# Editing a minibinder against an IS110 family transposase

The target is an IS110 family transposase from Actinomycetes.

Target sequence: MLTAAGVTVVDVDRPDRKTRRMKGKSDPIDAYAAATAVLSGRATGIPKSRDGLVEAVRVLRVARRSAVKARTQAMNQIRGLLVSAPATLREQVAGLHRAELIRTLARLRPGDDLAVPLAATRAALRRLARRHQAMDDEVTELDIQIGPLVKK

Starting binder: QHLTPRVLAAYRIDRPDYTVWFVDLELEDDLGFLPVADIEVTKRPGEPPQISVEVDADNPGADPAYIANLERSLAENITVDGDRLIIRV

The two are predicted to dock like this:
Amino acid sequence: MLTAAGVTVVDVDRPDRKTRRMKGKSDPIDAYAAATAVLSGRATGIPKSRDGLVEAVRVLRVARRSAVKARTQAMNQIRGLLVSAPATLREQVAGLHRAELIRTLARLRPGDDLAVPLAATRAALRRLARRHQAMDDEVTELDIQIGPLVKK
Amino acid sequence: QHLTPRVLAAYRIDRPDYTVWFVDLELEDDLGFLPVADIEVTKRPGEPPQISVEVDADNPGADPAYIANLERSLAENITVDGDRLIIRV
Repeated sequence: MLTAAGVTVVDVDRPDRKTRRMKGKSDPIDAYAAATAVLSGRATGIPKSRDGLVEAVRVLRVARRSAVKARTQAMNQIRGLLVSAPATLREQVAGLHRAELIRTLARLRPGDDLAVPLAATRAALRRLARRHQAMDDEVTELDIQIGPLVKK
Repeated sequence: QHLTPRVLAAYRIDRPDYTVWFVDLELEDDLGFLPVADIEVTKRPGEPPQISVEVDADNPGADPAYIANLERSLAENITVDGDRLIIRV
């Protein structure tokens, strides 16, 4: 269970999900109507009646979301390359947590001949891992800017 | 399909006549790919919450119908309970 800023995330594969009723959704027609109206990016325009503080946070969040997307993209590409990587490389990183995986891949040495598929794979993985680190740094800087504006 | 959630960011802004939540939720699937949900919720007293979910799954061949279904499923499982936002994945 994840809790921050009054937000609780429940992983429904956890055992306590089976004992919970869905009464928290006691007005599903209203929730569906609101959700349907704004589910796509096209229908998600929040009325401009919001004050300047919320708009300032939204603008900074646009840049933050872009950095998060690029960071996630890099991780997805790393995982995709590892699926098809030679077994020696997969075994080298087997069982590493995300942070350890990124640090390990960022330090890979590609070898001298990029025409060799293993060397090219190591070079690509290193570049993607370093991109992940750079975007992580950008997210950190944006959080420093957003933090004084919000309650976490 | 099982999705493992991770909160990348969560913000709450309290104003005199409404509350806004911003949540970035990463959803790791069984293959290790990481859809990210951009969630915005506005709640005014006496009104149903306005819920916006946009999911970005940057992988080759991502099915637009899968993305739309995930957005709909997440939106249907977001509730406001008093001063808390509850997201069931």

Every structure and binding outcome described here is computed rather than measured.

## The strand pairing and the helical face

Does binding rise after the binder edits E76D+I87L? E76 has no stable target contact, while I87 pairs its backbone with target T8 and V10 and rests against V9.

Prediction: No, it stays about flat, and the starting binder remains the current lead. L87 keeps the same contacts, probably because backbone pairing accepts either hydrophobic side chain.

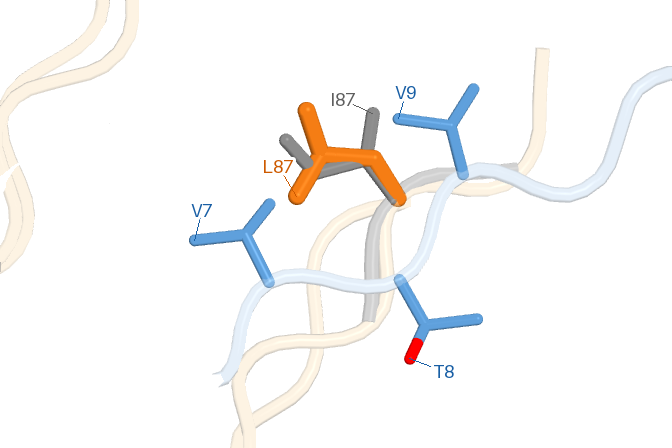
I87L beside target V7, T8 and V9, with the old side chain gray, the new one orange and target residues blue. Throughout, dashed lines are the polar contacts of just the one model drawn; the text follows the consensus of the predictions, so the two can differ.

Is R15K+D24Y tolerated without loss of affinity? Binder R15 touches target V54 and forms a salt bridge with D51; binder D24 bridges to target R61 and R64.

Prediction: No, affinity is lost, and no reliable pose emerges. Replacing an acid beside two arginines with a bulky ring is a plausible cause, though neither edit is tested alone.

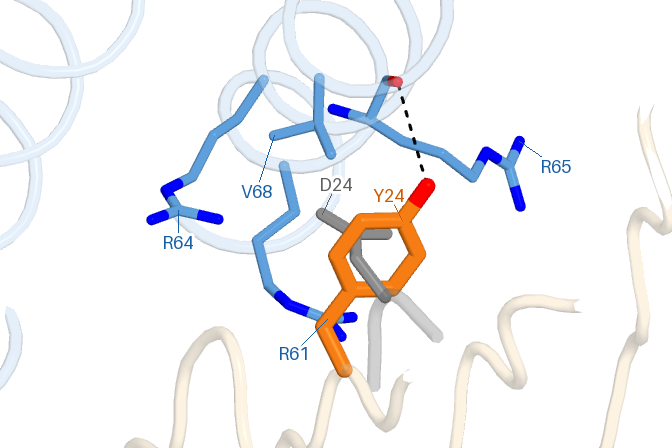
D24Y with target R61, R64, R65 and V68.

Can R44Y+D56F be regarded as beneficial for engaging the target? Binder loop residue R44 hydrogen-bonds to target S49, and binder D56, on strand 4, forms a salt bridge with target K69.

Prediction: Yes, it is beneficial, and this mutant becomes the current lead. Y44 lies against target K48, while F56 spreads across target K69, T72 and Q73. Covering more of that helix may outweigh the lost charge pair.

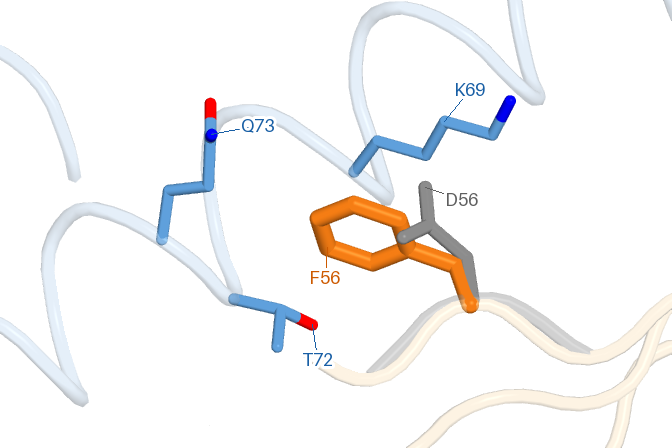
D56F with target K69, T72 and Q73.

## Around the binder's sheet

Does binding rise after A10I+R15Y+Y44S? On binder strand 1, A10 sits against target A4 and V7, and R15 against target D51 and V54. Binder Y44 touches target K48.

Prediction: No, it falls sharply, and the binder cannot be placed with confidence. Larger side chains may crowd strand 1, or the Y44 contact may be missed.

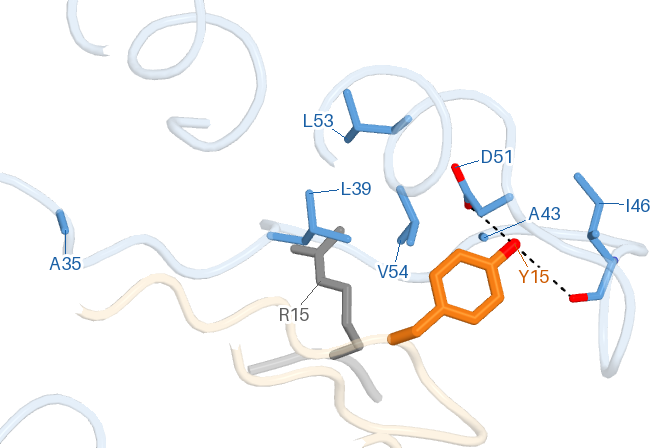
R15Y among target I46, D51, L53 and V54.

Is A9T+E28R+F33E tolerated without loss of affinity? Binder A9 and E28 graze target R64 and R98 respectively, and binder F33 leans on target N76.

Prediction: No, affinity is lost, and the pose becomes uncertain. Putting an arginine near target R98 could cause repulsion, and removing the ring at position 33 may add to the cost.

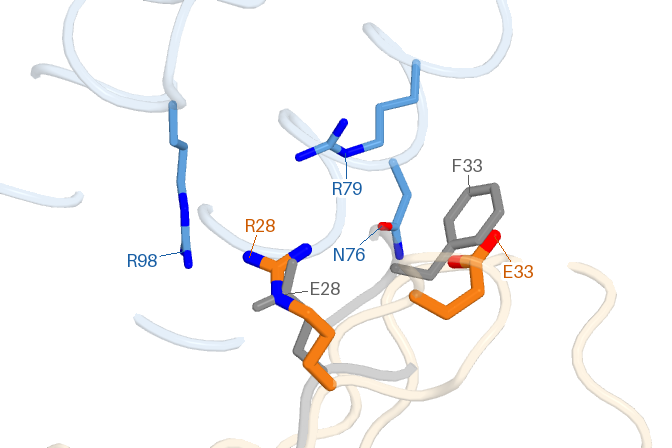
F33E and E28R with target N76, R79 and R98.

Does R12Q+Y44K benefit engagement of the target? Binder R12 contacts target A5, and binder Y44 contacts target K48.

Prediction: No, it is detrimental. Q12 meets target V7 and makes a backbone hydrogen bond with K151, but binder K44 only brushes target S49. Lysine may be a poor neighbor for target K48, and the shifted pose also breaks the bridge from binder E26 to target R98.

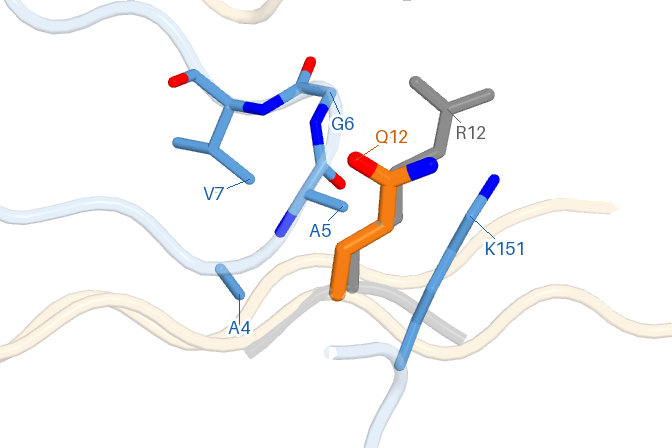
R12Q with target A5, V7 and K151.

Does binding rise after E54D+F56D? Binder E54 forms salt bridges with target R65 and K69, while binder F56 covers target K69, T72 and Q73.

Prediction: No, it falls. Both aspartates retain only target K69. The shorter acid at 54 probably cannot reach target R65, and reverting position 56 gives up the ring's broad contact.

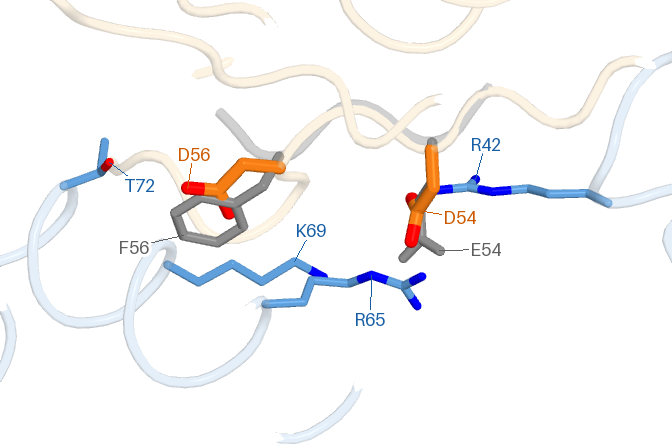
F56D and E54D with target R65, K69 and T72.

Is R15E+F33W+R84D tolerated without loss of affinity? Binder R15 contacts target D51 and V54, F33 rests on target N76, and R84 skims target G6.

Prediction: Yes, and affinity even improves, making this mutant the current lead. E15 keeps target V54 but loses the D51 salt bridge, W33 reaches target R79 as well as N76, and D84 remains peripheral. The larger ring and a more negative charge could both suit this arginine-rich target.

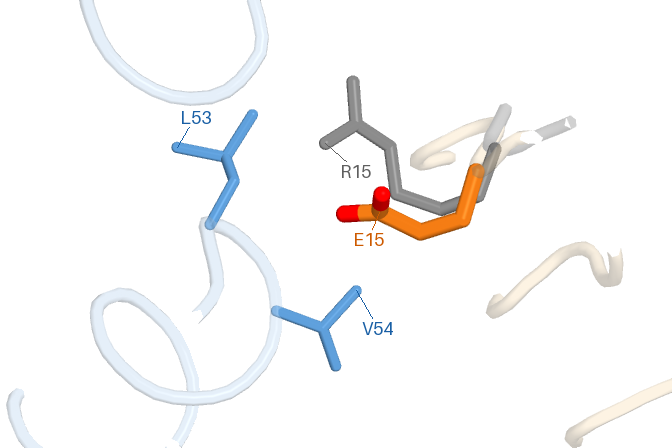
R15E with target L53 and V54.

Can T42I+D84R be regarded as beneficial? Binder T42 has no lasting contact in the current lead, and D84 only grazes target G6.

Prediction: No, it is detrimental. I42 gains target G45 and I46, and R84 brushes target G6 and T8. However, binder Y11 and I13 lose target R61 and L53 respectively. That shift, or the restored positive charge, may outweigh the gain.

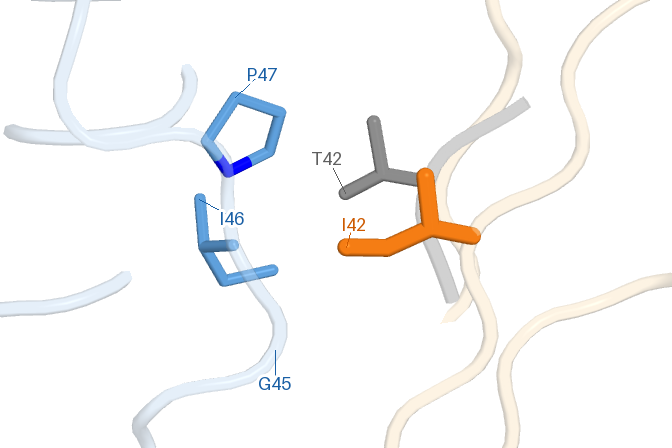
T42I with target G45, I46 and P47.

## The central helix and the target's strand

Does binding rise after F22S+I39L? Binder F22, on strand 2, presses against target V57 and R61, while binder I39 just reaches the same arginine.

Prediction: No, it falls steeply, with no dependable pose. Serine cannot replace the ring's nonpolar surface, which is the likelier explanation, although I39L may contribute.

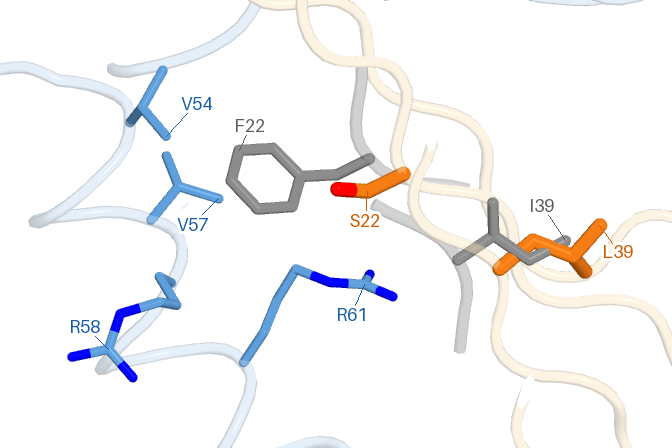
F22S and I39L with target V54, V57, R58 and R61.

Is E26T+V89I tolerated without loss of affinity? Binder E26 forms a salt bridge with target R98, and binder V89 pairs its backbone with target V10 and V12.

Prediction: No, affinity is lost. I89 preserves the pairing and adds contact with target V9, but T26 has no stable partner. The missing salt bridge is a likely cost.

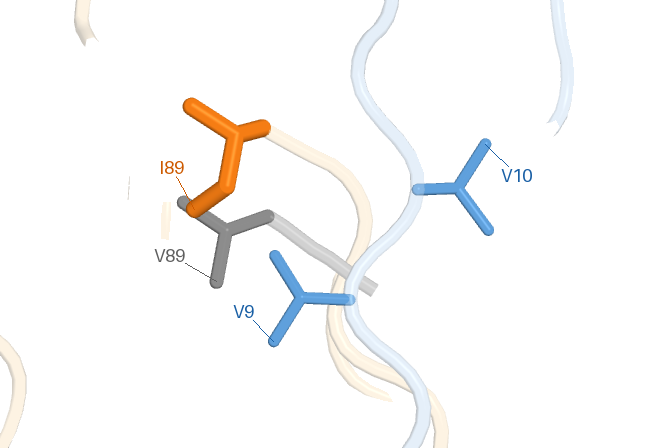
V89I with target V9 and V10.

## The rim of the interface

Does R6L+A75M benefit engagement of the target? Binder R6 lies near the similarly charged target R98, while A75, in the binder's helix, has no consistent contact.

Prediction: No, it is detrimental. Neither new side chain holds on to the target, and binder Y11 slips off target R61. Removing a like-charge pair might be expected to help, so the contacts offer little explanation.

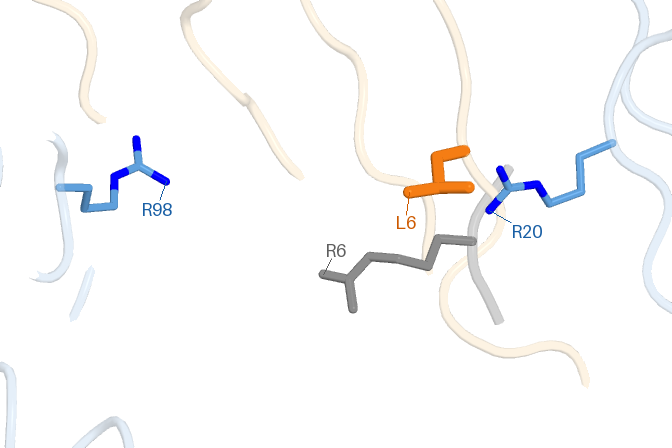
R6L with target R20 and R98.

Does binding rise after L31P+V53F? Neither L31, in a binder loop, nor V53, on strand 4, makes steady contact with the target.

Prediction: No, it falls sharply. P31 grazes target H97 and R98, and F53 finds no partner. Binder E26 loses target R98, and the binder's G32 backbone loses target R79. A stiffened loop or an oversized ring may distort the binder.

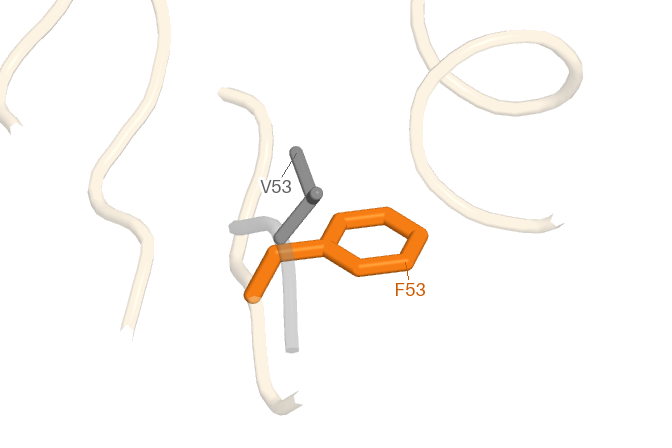
V53F, with no target residue near enough to draw.

Is S52Y+D58N+N69R tolerated without loss of affinity? Binder loop residue D58 lightly touches target Q73 and N76; binder S52 and N69 lack stable target contacts.

Prediction: No, much affinity is lost. Y52 skims target R65, N58 skims target T72 and N76, and binder R69 stays unengaged. These faint contacts do not explain the drop, though added net positive charge may matter.

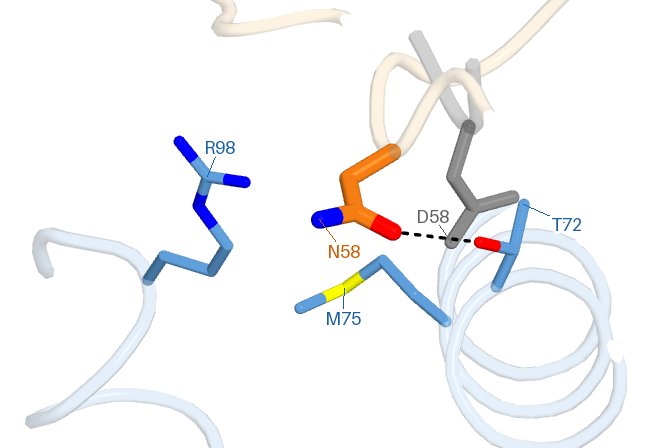
D58N with target T72, M75 and R98.

Can L31E+P35I be regarded as beneficial? Neither binder L31, in its loop, nor P35, on strand 3, has a lasting target contact.

Prediction: Yes, it is strongly beneficial, and this mutant becomes the current lead. E31 takes over binder G32's backbone hydrogen bond to target R79, while I35 makes no stable contact. Binder W21 and D58 gain hydrogen bonds to the target's A5 backbone and N76 respectively. Extra negative charge or a more regular strand without proline could be responsible.

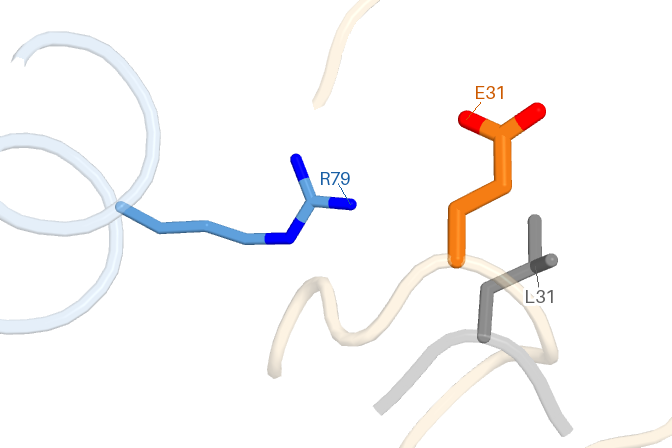
L31E with target R79.

## The whole interface

The best design carries R15E+L31E+F33W+P35I+R44Y+D56F+R84D and is predicted to bind far better than the starting binder.

Final binder: QHLTPRVLAAYRIDEPDYTVWFVDLELEDDEGWLIVADIEVTKYPGEPPQISVEVFADNPGADPAYIANLERSLAENITVDGDDLIIRV

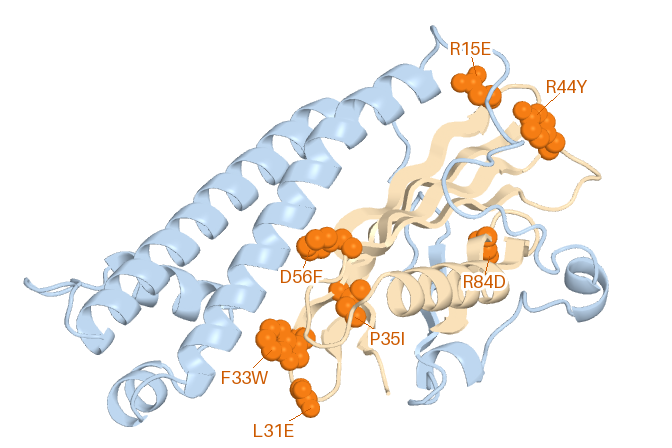
The final complex, with the target pale blue, the binder pale orange and side chains that differ from the start as orange spheres.

The predictions favor an acidic binder sheet facing the target's basic side chains. Binder D24, D38, E40 and E54 meet target R58, R61, R64, R65 and K69, while binder E26 and E28 meet target R98. Aromatic rings are favored at binder positions 22, 33 and 56, against the target's helices, with binder Y11 and I13 covering nearby nonpolar surface. Hydrophobic binder residues 85, 87 and 89 pair their backbones with the target's strand.

The predictions disfavor mutants that remove or shorten the bridging acids, strip those rings, add positive charge, or combine proline at 31 with bulk at 53. Because the edits come in groups, each single-position preference remains an inference.